The target is 2-amino-4-hydroxy-6-hydroxymethyldihydropteridine pyrophosphokinase from Spirochaeta thermophila.

Target sequence: MATTYIAVGSNRGDSLGIVGRLLSALRKRDPELRCASLYRSEPMYLRDQPDFLNTVIEFHTDLHPEALLRFLQELETNAGRNRAEEPRYGPRPLDLDILLYDDLLLTTPSLQIPHPRMQERLFVLVPLLELAPDLVDPRDGIPFRVKQEQAALHHPLHLEKIAPLV

Starting minibinder, 85 residues: RTLREYFGSEDAAEMRELAFEAYDVLYDTLEAQVRRRGARRGLSEEETERELERATREFDEFFRRGFPDVFPDPGEFAERRRRRR

Structure prediction before any mutation:
């Protein structure tokens, strides 16, 4: 049983429903999953752009990394099909990224763990650290809370908590 | 322009039901996480229920404020939970 962290992003229409259905599917496999609060990005100067909903899920699984990737990709595909929007409204993306798989370091053509850009992304680091405030990056032994400070300086982003779960 | 005009009646009703389904799952997640935290801290059943009541009020307010076009009436959350029991 591995402990994994999965970044969740959704930026269109029924994004709340998409996230709810995702959580339902994941809880069937892992009743002990934890979900961070939901966050929304509100760009200060671009209020007419679609908001992103972001969170992180702590998911426990016996699936090895590539099988987990395929499972998450299936969930992304299913979420991209809106019954009311084929083909009228275009795709409703759900983005699922494996951030961490225990302390594993893995690089294959299809998968890189830890996620190579996670340390630059406040919309990942903020919810991740809500779930696991003492988490250390297995790549270099540096705590992710230090990397969050670096990301805030170099990749600032305003996040609004909109569904407190922690 | 009103929410009814903006969403259309049938599409708006469907969107709201999907949103309430999401609310149900997120609320169940919140409840489970509050109860697990209470157990880890050794809280009594009464203490845990008080924390859940506080967390529920905060959740409903943040959820409503986060999605105001979908949930214009905050009383609907409590009614939804009662119907599910």
């Amino acid at each position: 049983m591995a402990t994994t962290y999965i970044a969740v992003g959704s930026n269109r229409g029924d994004s709340l429903g998409i996230v709810g259905r995702l959580l339902s599917a994941l809880r069937k496999r892992d009743p002990e999953l934890r979900c961070a609060s939901l966050y929304r990005s509100e760009p200060m100067y671009l209020r007419d752009q679609p908001d992103f909903l972001n969170t992180v899920i702590e998911f426990h699984t016996d699936l090895h990394p590539e099988a987990l990737l395929r499972f998450l990709q299936e969930l992304e595909t299913n979420a991209g099909r809106n019954r009311a929007e084929e083909p009228r409204y275009g795709p409703r993306p759900l983005d699922l990224d494996i951030l961490l798989y225990d302390d594993l370091l893995l690089t294959t053509p299809s998968l890189q763990i830890p996620h190579p850009r996670m340390q630059e992304r406040l919309f990942v680091l903020v919810p991740l650290l809500e779930l696991a405030p003492d988490l250390v990056d297995p790549r270099d032994g540096i705590p992710f809370r230090v990397k969050q400070e670096q990301a805030a300086l170099h990749h600032p982003l305003h996040l609004e908590k909109i569904a407190p779960l922690v | 322009r009103t929410l009814r005009e903006y969403f259309g009646s049938e599409d708006a009703a469907e969107m709201r039901e999907l949103a309430f389904e999401a609310y149900d799952v997120l609320y169940d997640t919140l409840e489970a996480q509050v109860r697990r935290r209470g157990a880890r801290r050794g809280l009594s059943e009464e203490e845990t229920e008080r924390e859940l009541e506080r967390a529920t009020r905060e959740f409903d307010e943040f959820f409503r404020r986060g999605f105001p076009d979908v949930f214009p009436d905050p009383g609907e959350f409590a009614e939804r939970r009662r119907r599910r029991r």

Every structure and outcome here is a model's prediction, plausible but not verified by measurement.

We begin with E58M+F67I, which the model treats as a severely compromised binder. In the starting design, Glu58 on the second helix lies against the target's Pro164, and Phe67, in the loop just beyond, covers the target's Leu16 and Ile162. The variant has no reliable pose, so we cannot read its new contacts. Isoleucine is still hydrophobic, but it may lack the ring's reach. The start remains the current lead.

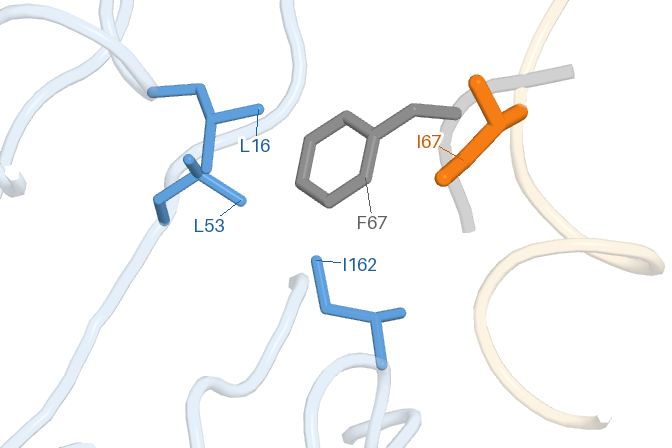
F67I overlaid on the starting pose near the target's Leu16 and Ile162, with the old side chain gray, the new one orange and target residues blue. In every panel, a dashed line is a polar contact in that particular model; only those that persist from model to model count as bonds in the text.

With A22L+Q33A, the modelled complex seems far more loosely bound. Both positions are on the binder's first helix, where Ala22 rests on the target's Leu16 and Gln33 hydrogen-bonds to the target backbone at Cys35 and Leu165. Alanine cannot make those bonds, and leucine may crowd a spot that suits a methyl group. The model cannot place this variant with confidence, and we drop it.

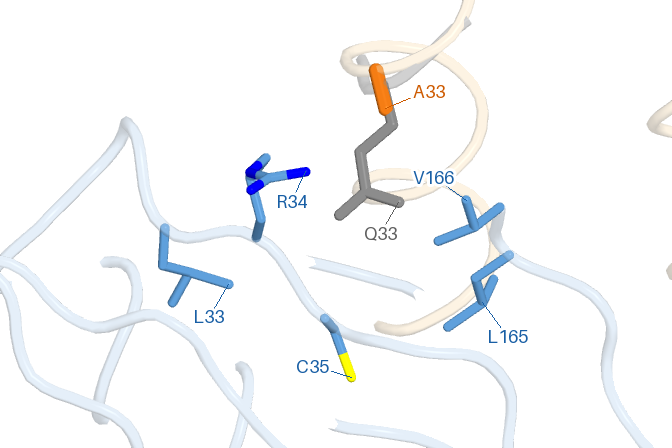
Q33A overlaid on the starting pose, near the target's Cys35 and Leu165.

Under R36Y+F59E, predicted affinity goes down sharply. The binder's Arg36 sits near the like charge of the target's Arg27, but it also forms a salt bridge to the target's Glu32 and a hydrogen bond to the backbone of its Leu33. Phe59, on the second helix, covers target residues Ala163, Pro164 and Leu165. Tyrosine gives up the salt bridge, and glutamate brings charge to a nonpolar patch. Either could explain why no dependable pose emerges.

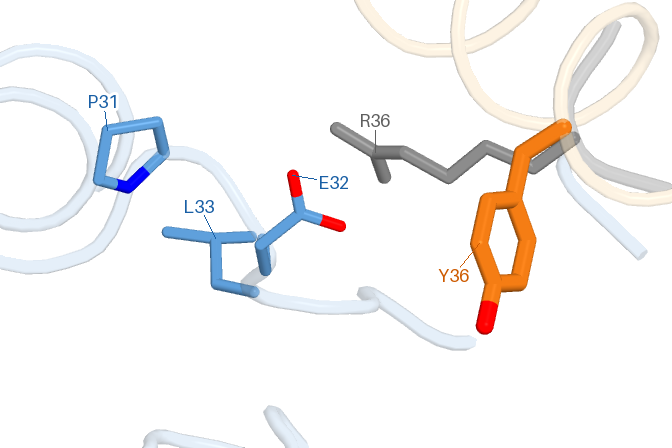
R36Y overlaid on the starting pose, near the target's Pro31, Glu32 and Leu33.

The A22V+F71V variant shows poorer predicted binding. The binder's Ala22 and its loop residue Phe71 both start out against the target's Leu16. Val22 keeps that contact, but Val71 makes no lasting one, and the pose shifts. The binder's Tyr6 moves onto the target's Leu16 and Ile162, while its Phe63 leaves Leu16 and its Gly66 loses a hydrogen bond to the target's Arg40. The new contacts apparently do not repay the old, so we stay with the start.

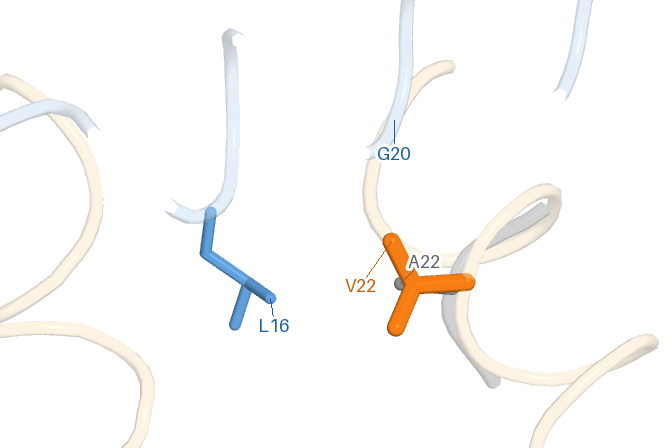
A22V near the target's Leu16 and Gly20, with the old binder overlaid on the new pose.

The E14A+E58Y variant of the binder loses much of its computed affinity. Glu14, on the first helix, only grazes the target's Arg83, while Glu58 lies on the target's Pro164. A ring against proline is often favorable, yet this variant has no trustworthy pose. The old contacts do not explain so large a loss, and we keep neither edit.

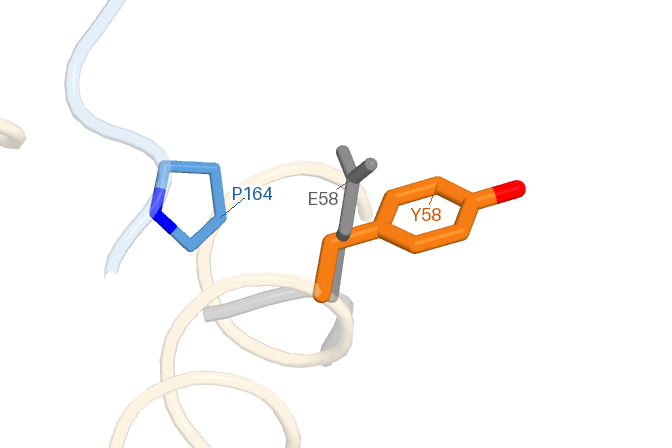
E58Y overlaid on the starting pose, beside the target's Pro164.

For L26E+F67K, the model reports badly impaired binding. Leu26, midway along the binder's first helix, nestles against the target's Leu23 and Leu38, and Phe67 against its Leu16 and Ile162. Each edit puts a charge where hydrocarbon met hydrocarbon. Taking charged groups out of water without a partner is costly, a likely reason that the model finds no convincing pose.

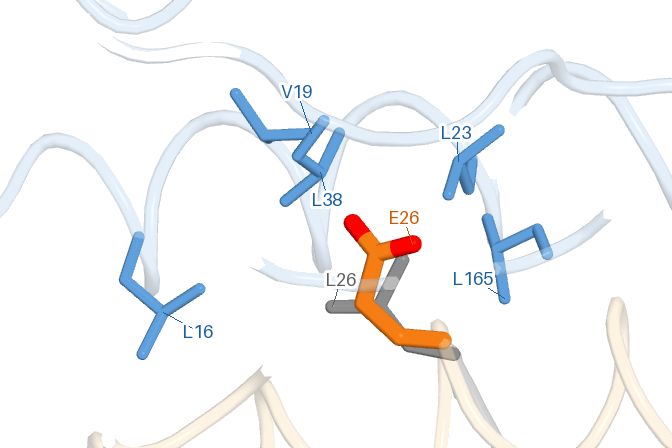
L26E overlaid on the starting pose, among the target's Leu16, Val19, Leu23, Leu38 and Leu165.

Variant M15D+Q33A behaves, in the model, as a far weaker binder. Met15 on the first helix leans on the target's Asp14, so aspartate would bring two negative charges together. Ala33 again removes the binder's hydrogen bonds to the target's Cys35 and Leu165. The pose is uncertain and the blame cannot be divided, so the current lead is unchanged.

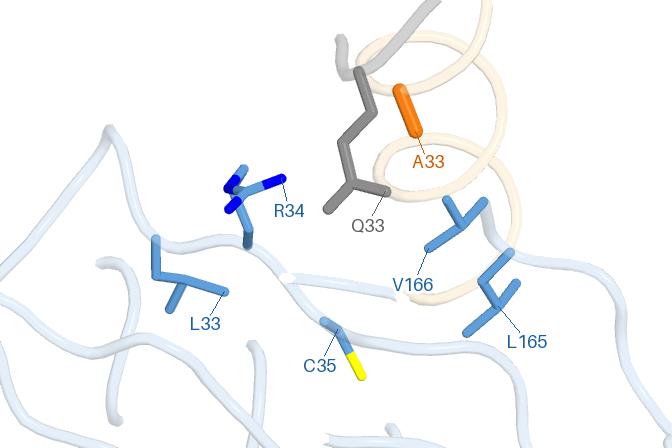
Q33A with target residues Leu33, Arg34, Cys35, Leu165 and Val166.

With A32E+F59I, the predicted complex seems much looser. The binder's Ala32 has no regular contact with the target, which draws our attention to Phe59 and its footing on target residues Ala163 to Leu165. Isoleucine keeps the hydrophobic character but loses the broad, flat face. Shape may therefore matter here, although without a reliable pose we cannot clear Glu32.

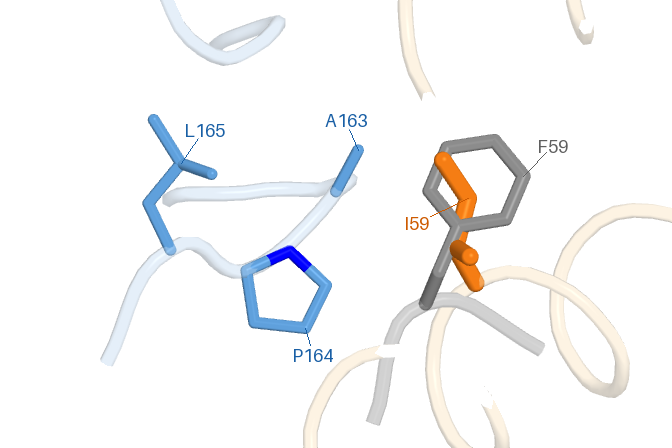
F59I beside the target's Ala163, Pro164 and Leu165.

Under A19S+L26S, computed affinity falls steeply. The binder's Ala19 just brushes the target's Leu16, whereas its Leu26 is seated against the target's Leu23 and Leu38. No firm pose is found. Serine at 26 is uncharged but small and polar, so, as with glutamate, the loss of nonpolar packing is a plausible cause. We still hold the starting design.

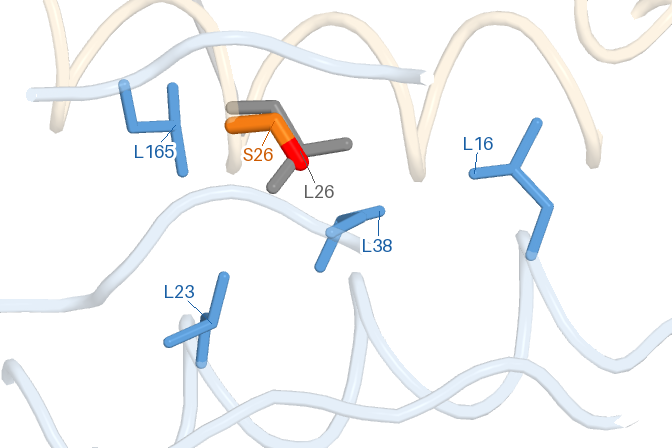
L26S overlaid on the starting pose, near the target's Leu23 and Leu38.

The E21D+T29V variant shows better predicted binding. Both edits are on the first helix, and position 21 makes no steady contact as either glutamate or aspartate. Thr29 only skims the target's Arg27 and Cys35, but Val29 settles against Arg27. Trading a hydroxyl for a methyl probably suits the hydrocarbon stretch of that arginine. The binder's Tyr6 also gains hydrogen bonds to the target's Ser15 and Arg40, so the credit is not valine's for certain. Both edits go forward, and this becomes the current lead.

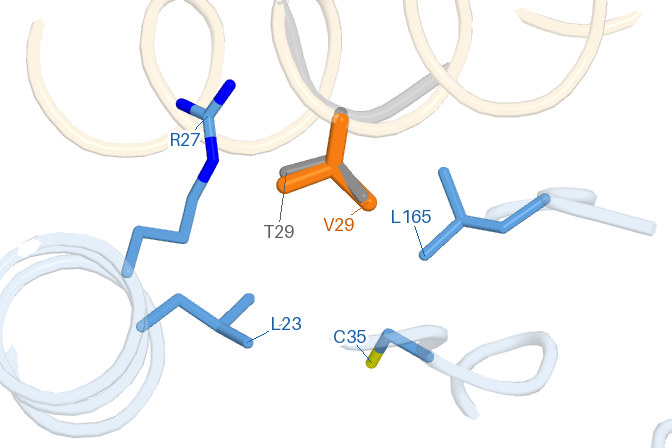
T29V with the target's Leu23, Arg27, Cys35 and Leu165.

The R1K+F67M variant of the binder is expected to lose affinity. Like Arg1 before it, the binder's Lys1 lies against the positively charged Arg40 of the target, and it adds a salt bridge to the target's Asp51. But Met67 lets go of the target's Leu16, which Phe67 covered. The binder's Phe59 also slips off the target's Ala163 and Pro164, even as its Phe62 gains packing nearby. The lost packing seems to outweigh the gains, and we set the pair aside.

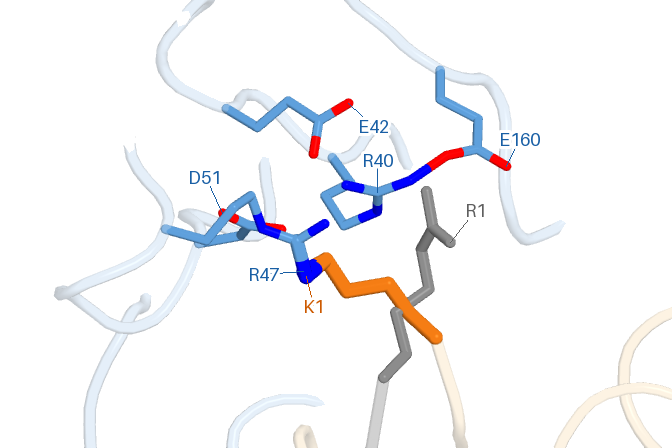
R1K near the target's Arg40, Asp51 and Glu160.

For R4A+V29I, the model predicts essentially unaltered binding. Position 4, in the binder's opening loop, stays clear of the target either way. Ile29 keeps valine's contact with the target's Arg27 and also reaches its Leu23. Elsewhere the binder's Phe63 gains a backbone hydrogen bond to the target's Ile162, while its Tyr6 loses its hold on the target's Ser15 and Arg40. It looks like an even trade, and the current lead keeps Arg4 and Val29.

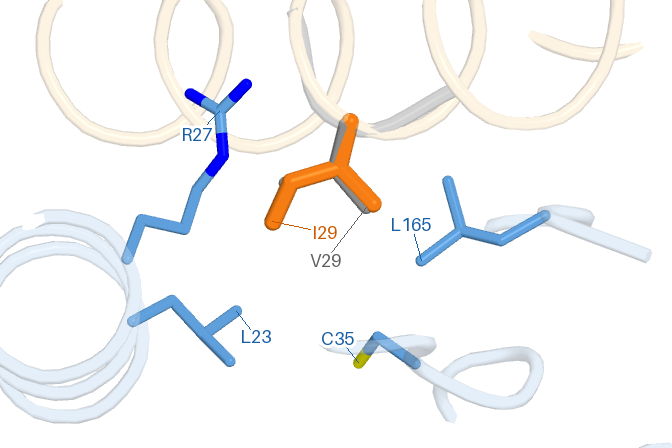
V29I with the target's Leu23, Arg27, Cys35 and Leu165.

Variant Q33Y+E58V is modelled as a heavily compromised binder. In the current lead, Gln33 rests on the target's Arg34 and bonds to the backbone of its Cys35 and Leu165, while Glu58 meets its Pro164. Glutamine's amide can both donate and accept hydrogen bonds, in a geometry that tyrosine is unlikely to copy. No credible pose remains. Both positions have fared badly before, but always alongside another edit.

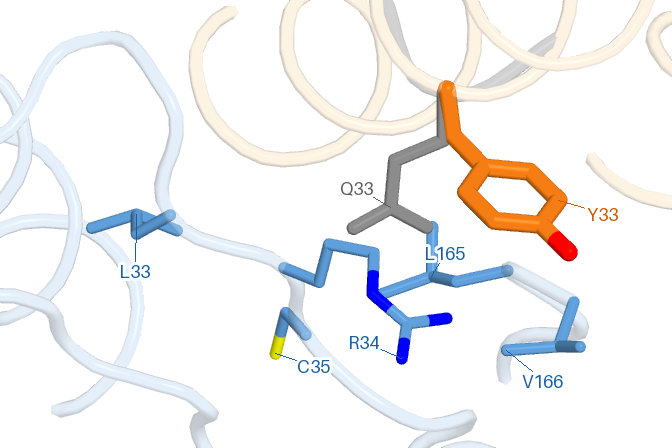
Q33Y overlaid on the earlier design's pose, near the target's Arg34, Cys35 and Leu165.

With F7H+F62S, the modelled complex seems more tightly bound. Phe7, in the binder's opening loop, lay on the target's Asp14 and Leu16; His7 gives up those contacts, and Tyr6 also disengages. On the second helix, Phe62 lay on the target's Lys161 and Pro164. Ser62 still touches Pro164 and now hydrogen-bonds to the target backbone at Lys161 and Ile162, while the binder's Phe63 adds a backbone bond to Ile162. A small hydroxyl side chain may let the helix meet this strand edge more closely, though its effect is not isolated. Both edits join the current lead.

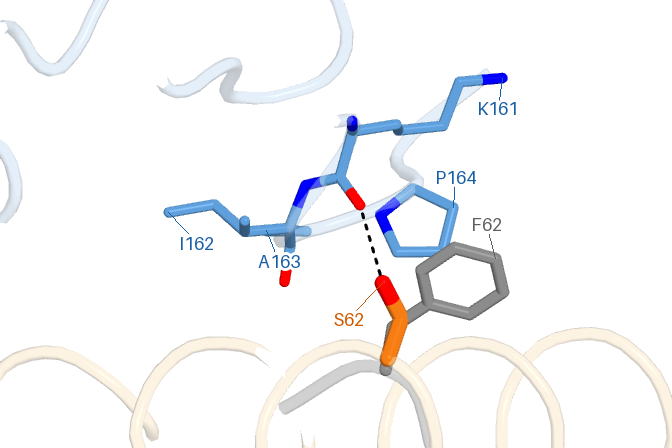
F62S beside the target's Lys161, Ile162, Ala163 and Pro164.

Under T2N+R4Y, predicted affinity holds about steady. The binder's Thr2 hardly reaches the target's Gly13, and Asn2 makes no regular contact. Neither arginine nor tyrosine at position 4 engages the target. These loop side chains probably contribute little, and we keep neither edit.

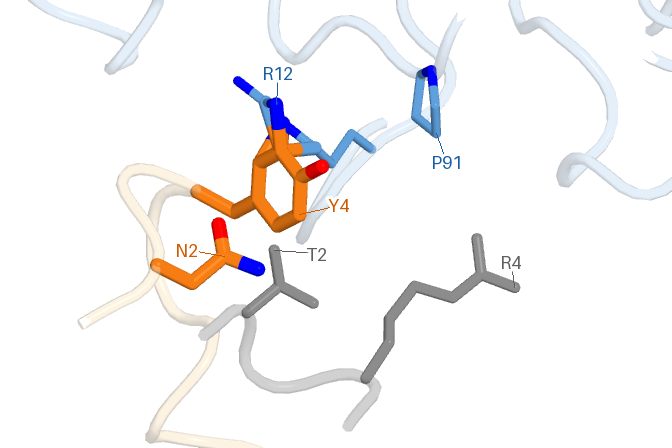
R4Y and T2N with the target's Arg12 and Pro91, the old binder overlaid on the new pose.

The H7Y+G66L variant shows weaker computed binding. Where His7 was idle, the binder's Tyr7 packs against and hydrogen-bonds to the target's Asp14 and Leu16. Leu66, at the end of the second helix, reaches the target's Ile162 but loses the backbone bond that Gly66 made to the target's Arg40. The binder's Ser62 also loses its bond to the target's Lys161, and its Phe63 the bond to Ile162. Bulk at 66 may prop the helix away from the strand. The current lead stands.

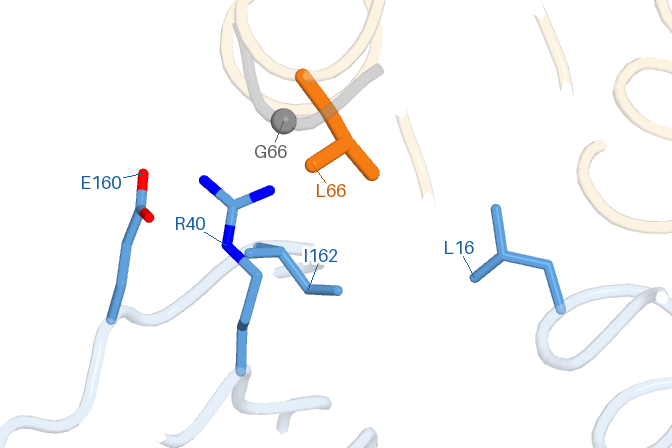
G66L among the target's Leu16, Arg40, Glu160 and Ile162.

The Y6A+L18I variant of the binder roughly keeps its predicted affinity. Tyr6 is already off the target in the current lead, so alanine removes no steady contact. On the first helix, Leu18 rests on the target's Asp14, whereas Ile18 only glances off its Asp14, Gly17 and Arg21. The binder's Val25 also leaves the target's Gly20. This edge of the interface seems tolerant, but the pair brings no clear gain and is not adopted.

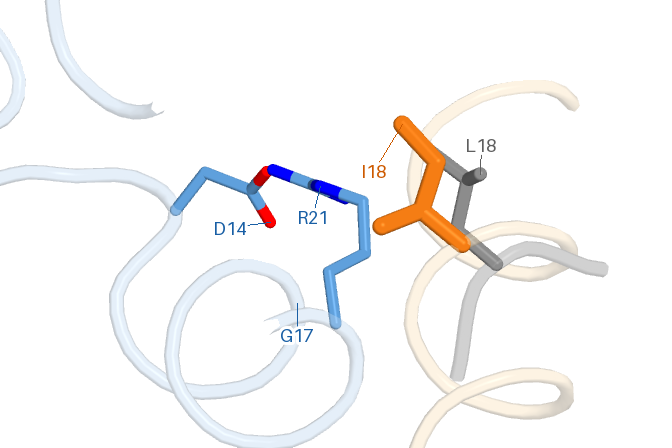
L18I near the target's Asp14, Gly17 and Arg21.

For L3Y+V25G, the model predicts impaired binding. The binder's Leu3 is free of the target, and Tyr3 merely brushes the target's Leu16. Val25 fits against the target's Gly20 and Leu23, and glycine loses both contacts, besides tending to loosen a helix. The binder's Val29 moves from the target's Arg27 to its Leu23, and Phe63 loses its backbone bond to the target's Ile162. The missing valine is the likelier cause, and we drop both edits.

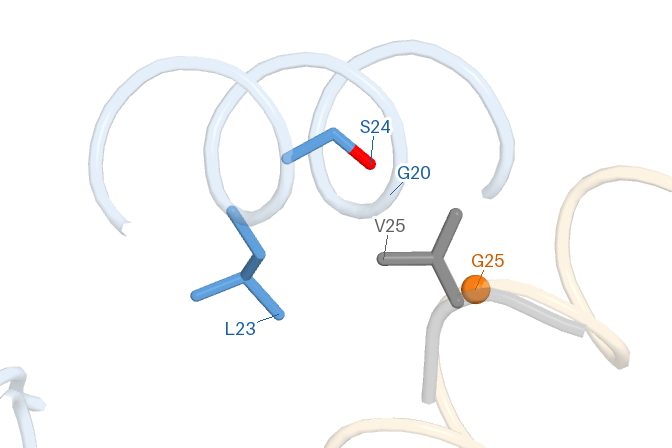
V25G beside the target's Gly20, Leu23 and Ser24.

The best design overall thus carries F7H+E21D+T29V+F62S. It has a confidently modelled interface and is predicted to bind far better than the start.

Final sequence: RTLREYHGSEDAAEMRELAFDAYDVLYDVLEAQVRRRGARRGLSEEETERELERATREFDESFRRGFPDVFPDPGEFAERRRRRR

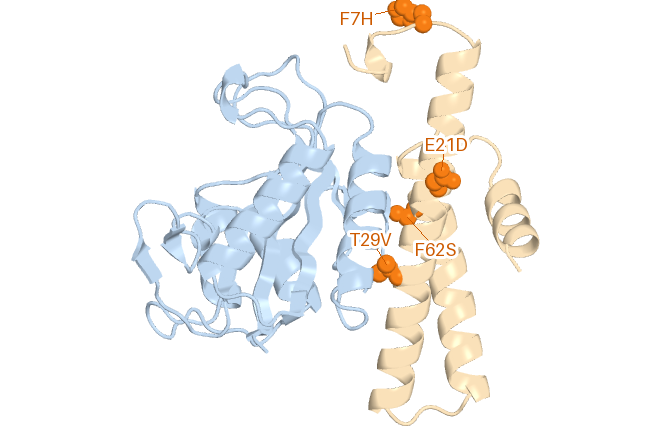
The final complex, with the target pale blue, the binder pale orange and the side chains that differ from the start as orange spheres.

So what does this target want? Along the binder's first helix, the predictions favor a nonpolar face: Leu18 on the target's Asp14, a small Ala22 on its Leu16, Val25 on its Gly20 and Leu23, valine or isoleucine at 29 on its Arg27, and Leu30 on its Leu165. The binder's Gln33 and Arg36 then supply hydrogen bonds to the target backbone, at Cys35 and Leu165 for the glutamine and Leu33 for the arginine.

On the second helix and the loop after it, they favor phenylalanine at 59, 63 and 67, covering the target's Leu16 and its stretch from Ile162 to Leu165. Between those rings they favor small residues, with Ser62 bonding to the target backbone at Lys161 and Ile162 and Gly66 bonding to the target's Arg40.

Since every step pairs its edits, the cautions for individual positions are inferences. The predictions argue against charged or polar replacements for the binder's Leu26, against giving up its Gln33, Glu58 or the rings at 59, 67 and 71, and against adding bulk at 22 or 66 or removing it at 25. Side chains at binder positions 2, 4 and 6 appear to matter little, and extra contacts from that loop do not seem worth losing the hydrogen bonds along the target's strand.